# Editing a minibinder against a DUF4431 domain-containing protein

Target, a DUF4431 domain-containing protein from Sutterellaceae: MYRWLLAGLLGLTFTLSASAATYRYGTPVSVTGTLGSRQGVDCCNMGKEEVVEFPAIILDHPINTIPADRQDEEGPVNGVLIMQLVMGNDSQWKFYKNNQGHRARLTCSMFVAQTGHHLTQVLCNVDSMKKASPKDTFR

Starting binder: MRYVMRYAESGSDADLERAAEELAEILRGRVTVAEARKYLRIARRYGLIPDDPEEFLNDFLYLVAKKLGVRGEERVRLFREVYRELARRD

The predicted pose of the binder on its target:
């Protein structure tokens, strides 16, 4: 009955396609990546620019972002790989500083850059941060 | 920037409309009420309206300058002009 053996083996090869995850703005979602600072141009103090370092997550995989609903005028962004972090408190800042260069799992409410203080196209408004676990290696 | 600060606290649609009209009036011909409303709604949703009205105006003027393609010294002059106009009204 060797003809029956072929049906089981072929099913394994079609499910490994990794397409970029798509997330709506403003909804807390979980992302995984490496924490690290980047340089950018901050504006404005009375119209003047300044070179700054900003906290960021470099995602394990690019993601896509789309409007939260029909009334959300934030446009879609494809291939998001890096997000500036907006910290809500000193505890999150302390975690960030202690974990630069390391993988982390964040819960983000994402949004499109709104001000000259926003140095990436899409930002992570941080709800929570923790170290990445072995399970996070597949995200 | 009374209505912007009120909207930041209340989140009401009435205060949003008043705040959007306030910003559009301050920046006459540079931004519409609809554009100001869009910014205010998004900014409040993400907690981006600072307690200091002057800091908020700095952030908003960056967006206006970007829309108008105004950079460098011309942007500094735009900021100065708007702040001067605001001081005259108060």

Every structure and outcome here is a computer prediction, and none has been measured in the laboratory.

## N58F, D59N, Y62S and R75W

In the starting binder, Asn58 hydrogen-bonds to the target's Met46 backbone and Asp59 to its His117. Binder Tyr62 and Arg75 lie against target Cys43 and Cys44, and Arg75 forms a salt bridge with target Glu49.

Replacing all four is predicted to destabilize the complex, so the starting design stays. The mutant cannot be placed reliably, which leaves its contacts unknown. Lost ring packing and a lost charge pair are plausible causes.

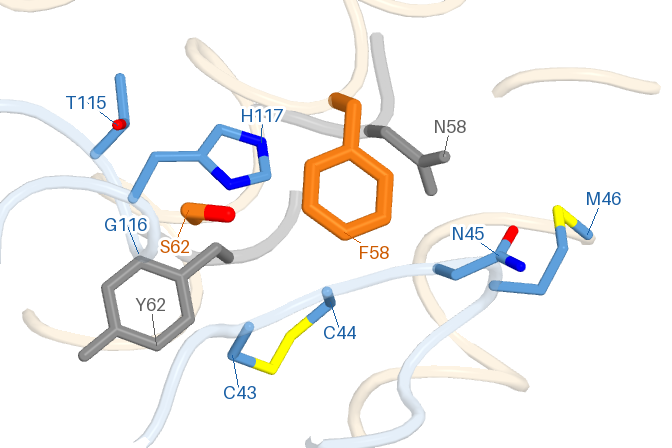
N58F and Y62S are overlaid near target Cys43, Cys44 and Met46, with old side chains gray, new ones orange and target residues blue. Dashes in these pictures mark polar contacts in a single prediction; the text follows the consensus of the predictions, so the two can differ.

## Y46H and F79R

These edits replace binder Tyr46, which touches target Gly26 and Phe111 and hydrogen-bonds to Glu74, and binder Phe79, which covers target Cys44, Met46 and Gly47.

The result is a predicted loss, with no dependable binding geometry. Histidine offers a smaller ring, and arginine brings charge to a largely nonpolar patch, so either could be responsible.

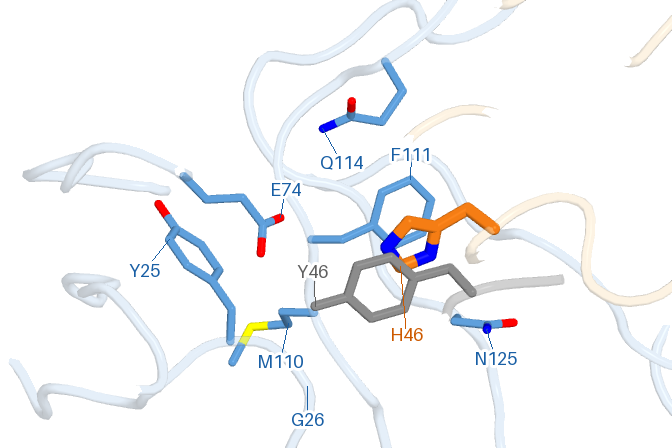
Y46H is overlaid near target Gly26, Glu74 and Phe111.

## D59E, L63A, R75Q and Y83F

Before these edits, binder Asp59 meets target Thr115 and His117, while binder Leu63, Arg75 and Tyr83 reach target Gln114, Glu49 and Met46, respectively.

Together the changes are predicted to destabilize the complex, and the binder's placement becomes uncertain. Glutamine can donate hydrogen bonds but cannot form arginine's salt bridge, which may be part of the cost.

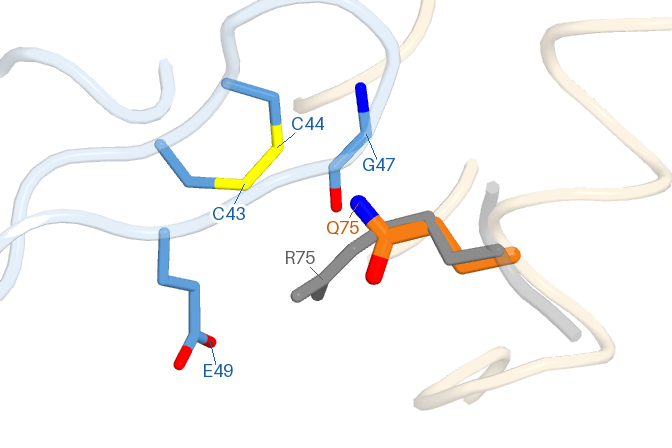
R75Q is overlaid beside target Cys43, Cys44, Gly47 and Glu49.

## D59E and F79I

This mutant lengthens binder Asp59, the partner of target His117, and removes the ring of binder Phe79 from target Cys44, Met46 and Gly47.

A predicted loss follows, without a trustworthy arrangement to inspect. Since the edits preserve charge and hydrophobic character, side-chain length or shape probably matters at one or both sites.

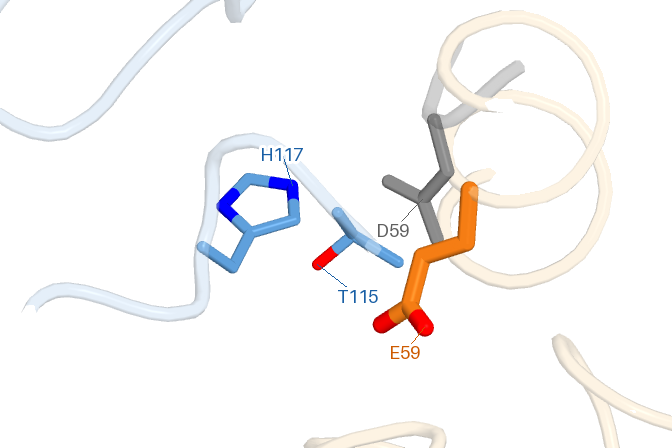
D59E appears with target Thr115 and His117.

## N58V and R75Y

Both edited binder residues hydrogen-bond to the target's backbone, Asn58 at Met46 and Arg75 at Gly47.

The pair is predicted to destabilize the complex. New contacts cannot be assigned, but valine's side chain makes no hydrogen bonds and tyrosine carries no positive charge, so this loop may lose polar partners.

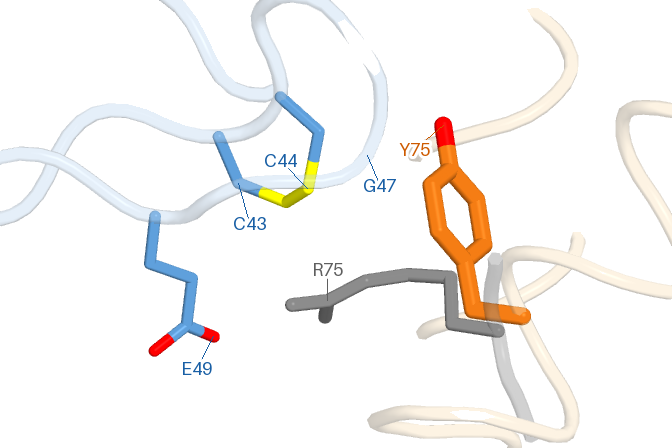
R75Y is shown among target Cys43, Cys44, Gly47 and Glu49.

## K38R and R75A

Binder Lys38, which rests against target Glu73, becomes arginine. Binder Arg75, which runs along target Cys43, Cys44 and Gly47 to Glu49, becomes alanine.

The prediction is a loss, and the docking is unresolved. Removing arginine's reach and charge seems the likelier cause, although the milder K38R cannot be excluded.

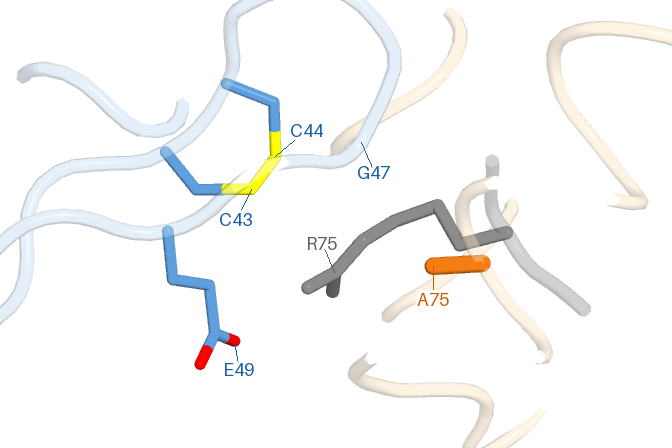
R75A is drawn with target Cys43, Cys44, Gly47 and Glu49.

## Y46M and V76H

Here methionine replaces binder Tyr46, next to target Glu74 and Phe111, and histidine replaces binder Val76, which touches target Gly47.

These edits are predicted to destabilize the complex, leaving no clear binding mode. A flexible chain may substitute poorly for a flat ring, or histidine may crowd the target's backbone.

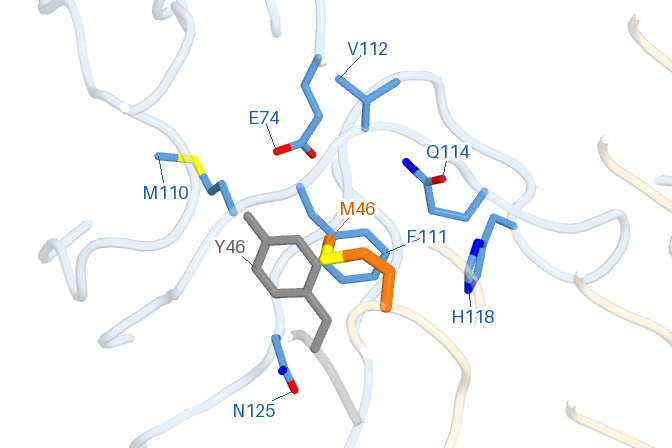
Y46M is overlaid near target Glu74, Phe111 and Gln114.

## N58T, V76M, F79L and Y83R

All four original binder residues face one target loop: Asn58 and Tyr83 contact its Met46, Val76 its Gly47, and Phe79 both.

Against the best design so far, the mutant is a predicted loss. Its position is too uncertain to read, but reshaping so many neighbors could spoil the surface that cradles the loop.

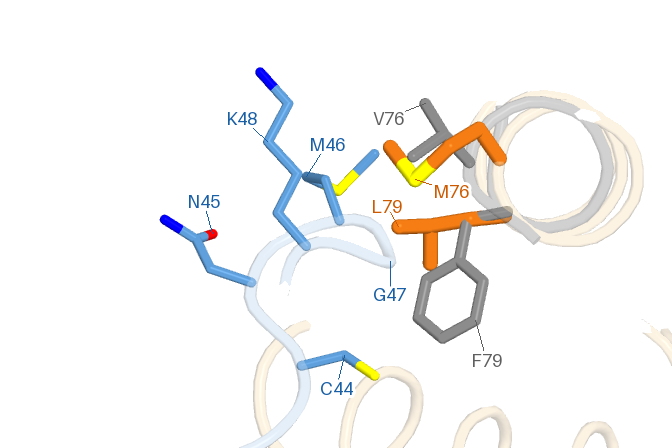
V76M and F79L are overlaid along target Cys44 through Lys48.

## Y39W, Y46L, V76A and F79Y

Binder Tyr39 and Tyr46 start against target Gln114 and Phe111, respectively, while binder Val76 and Phe79 share target Gly47.

Editing them together is predicted to destabilize the complex, and no reliable contacts emerge. Leucine gives up an aromatic face, and the added hydroxyl at position 79 might be costly to bury.

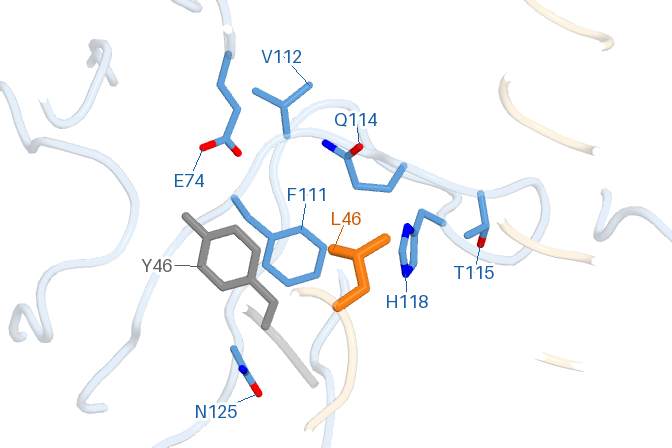
Y46L is overlaid beside target Glu74, Phe111 and His118.

## Y46L, L48A, R75Q and F79L

This mutant shrinks binder Tyr46 and Leu48, both against target Phe111, and binder Arg75 and Phe79, both against target Cys44 and Gly47.

It gives a predicted loss and no settled orientation. The smaller side chains probably thin the packing on both patches.

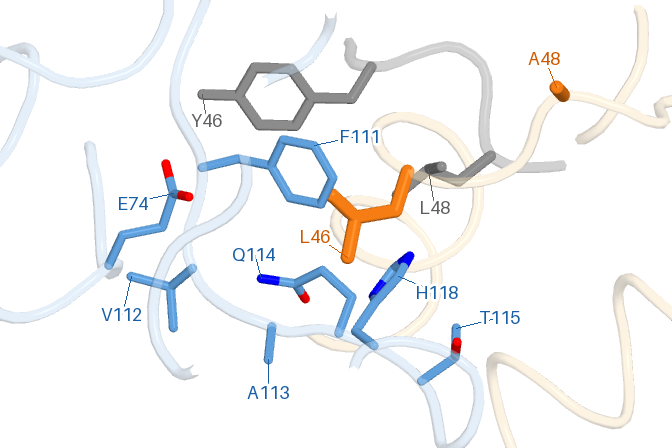
Y46L and L48A are overlaid near target Phe111, Gln114 and His118.

## I42Y, R45H, Y62T and L63Y

Binder Ile42 and Leu63 touch target Gln114, and binder Arg45 forms salt bridges with target Asp72 and Glu74. Binder Tyr62 spans target Cys43, Cys44, Thr115 and Gly116.

Their replacement is predicted to destabilize the complex. With no credible geometry, the cause stays open: threonine may fail to span the loops, the new tyrosines may crowd Gln114, or mostly neutral histidine may forfeit the salt bridges.

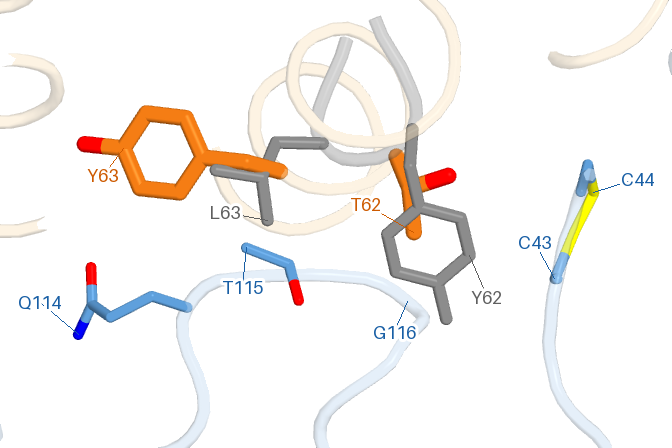
Y62T and L63Y appear with target Cys43, Cys44 and Gln114 through Gly116.

## L48G and R75E

Glycine replaces binder Leu48, which nestles against target Phe111, Gln114 and His118. Glutamate replaces binder Arg75, the partner of target Glu49.

The outcome is a predicted loss, so the starting sequence remains the best design so far. The new interface is undefined, though repulsion from Glu49 and missing leucine packing are reasonable explanations.

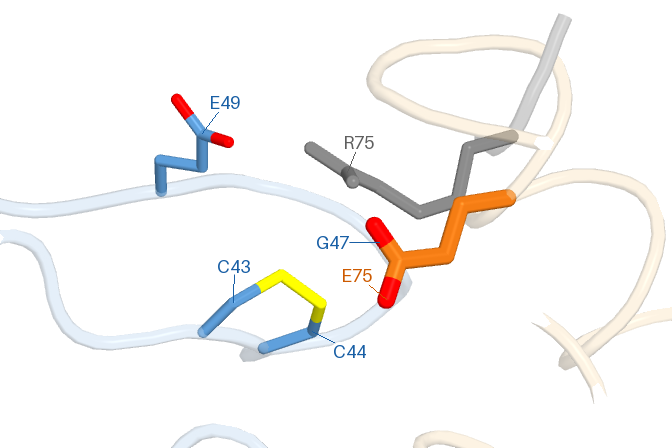
R75E is overlaid near target Cys43, Cys44, Gly47 and Glu49.

## N58D and E74A

Binder Asn58, which bonds to the target's Met46 backbone, becomes aspartate. The binder's own Glu74, with no lasting target contact, becomes alanine.

The pair is predicted to stabilize the complex and is carried forward. Asp58 only grazes target Cys44 and Met46, and Ala74 has no regular partner. Binder Arg45 shifts a salt bridge from target Glu74 to Asp69, while binder Tyr46 shifts its hydrogen bond to target Asp72 and meets target Tyr25. The gain may reflect this resettling, but neither edit can be credited alone.

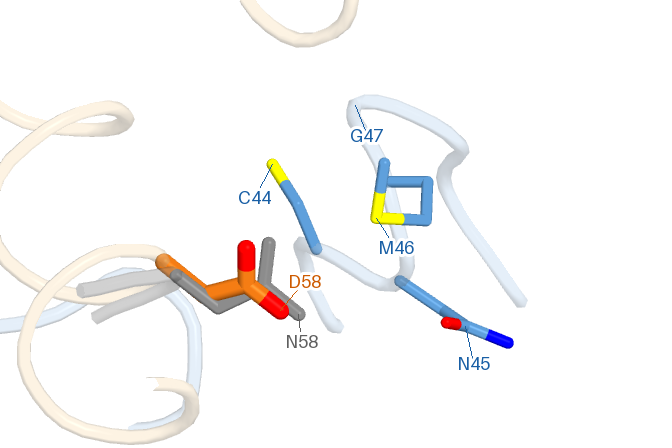
N58D is shown beside target Cys44 through Gly47.

## Y83L

This single edit puts leucine in place of binder Tyr83, which leans on target Met46.

It is predicted to destabilize the complex and is dropped. Leu83 still touches Met46, so the contacts do not explain the loss. Perhaps its shorter, branched side chain fits less well.

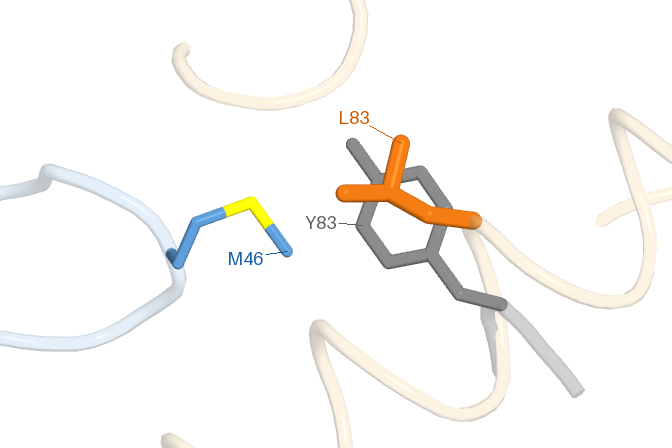
Y83L is drawn with target Met46.

## I49G

Binder Ile49, a loop residue with no persistent target contact, becomes glycine.

This brings a predicted gain, and the edit is kept. Gly49 also lacks a steady partner, but binder Tyr46 gains target Gln114 and His118, and binder Glu55 hydrogen-bonds to target His117. Binder Lys38, Arg45 and Tyr46 release target Glu73, Asp69 and Tyr25, respectively. Glycine's backbone freedom may let nearby residues settle toward the target's histidine-bearing loop.

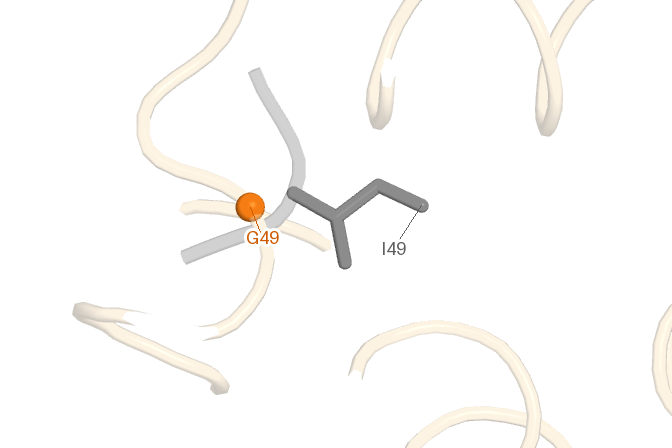
I49G is shown with the old binder overlaid on the new pose and no target residue close enough to draw.

## D15E, G47S, R80A and Y83M

Binder Asp15 and Arg80 have no consistent target partners. The binder's Gly47 brushes target Thr115, and its Tyr83 contacts target Met46.

The four edits are predicted to stabilize the complex and join the best design so far. Met83 keeps the Met46 contact and Ala80 lightly touches that residue, while Glu15 and Ser47 hold no steady contacts. Binder Leu48 gains packing with target Val86 and His118, binder Asp59 switches its hydrogen bond from target His117 to Thr115, and binder Asp58 loses one to the Met46 backbone. Flexible methionine may fit where leucine does not, but its contribution is not isolated.

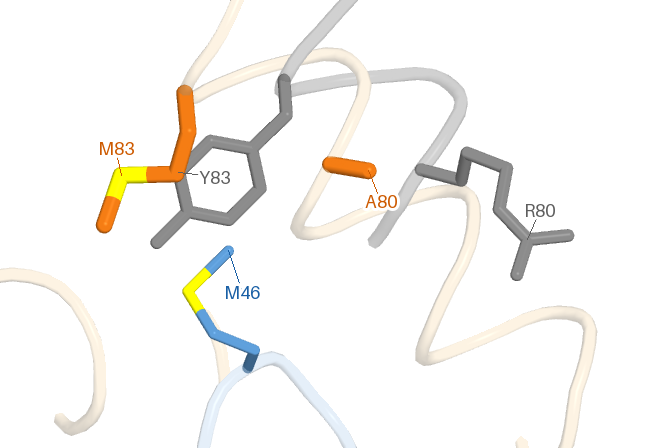
Y83M and R80A appear beside target Met46.

## F56L and D59S

Leucine replaces binder Phe56, which has no sustained target contact. Serine replaces binder Asp59, which touches and hydrogen-bonds to target Thr115.

The mutant is a predicted gain, and both edits stay. Ser59 touches Thr115 without the hydrogen bond, and Leu56 finds no regular partner, so the contacts offer no clear explanation. A small neutral residue may be easier to bury beside binder Asp58, or Leu56 may adjust the binder's internal packing.

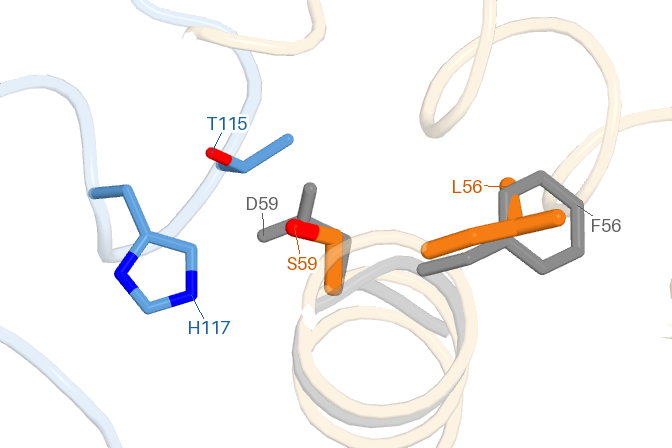
D59S and F56L are shown with target Thr115 and His117.

## The final design and what the target favors

The best design overall carries D15E, G47S, I49G, F56L, N58D, D59S, E74A, R80A and Y83M. It shows a large predicted gain over the start, with a confidently modelled interface.

Final binder: MRYVMRYAESGSDAELERAAEELAEILRGRVTVAEARKYLRIARRYSLGPDDPEELLDSFLYLVAKKLGVRGEARVRLFAEVMRELARRD

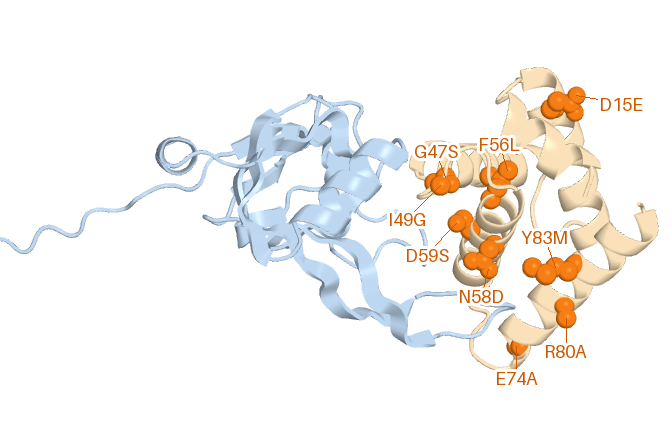
The whole final complex shows the target in pale blue and the binder in pale orange, with side chains changed from the start as orange spheres.

The predictions favor a binder that grips two target loops. On the loop from Cys43 to Glu49, they favor a long, positive side chain at binder position 75, where arginine lies along the cysteines, bonds to the Gly47 backbone and pairs with Glu49. Compact Val76, aromatic Phe79 and flexible Met83 add the binder's nonpolar cover, and its Tyr62 ring bridges to the second loop.

Around that loop, Gln114 to His118, and nearby target Val86 and Phe111, the predictions favor hydrophobic binder residues at 42 and 48 and tyrosine at 46. In the final model, binder Glu55 touches target His117, binder Asp58 hydrogen-bonds to His117 and the Cys44 backbone, and the binder's small Ser59 rests on target Thr115. Glycine at binder position 49, the only edit to give a predicted gain alone, appears to help indirectly.

The predictions argue against leucine at binder position 83 and against replacing Tyr46, Leu48, Tyr62, Arg75, Val76 or Phe79. Every mutant that alters one of these six fares worse, though each also carries other edits, so their individual importance remains an inference.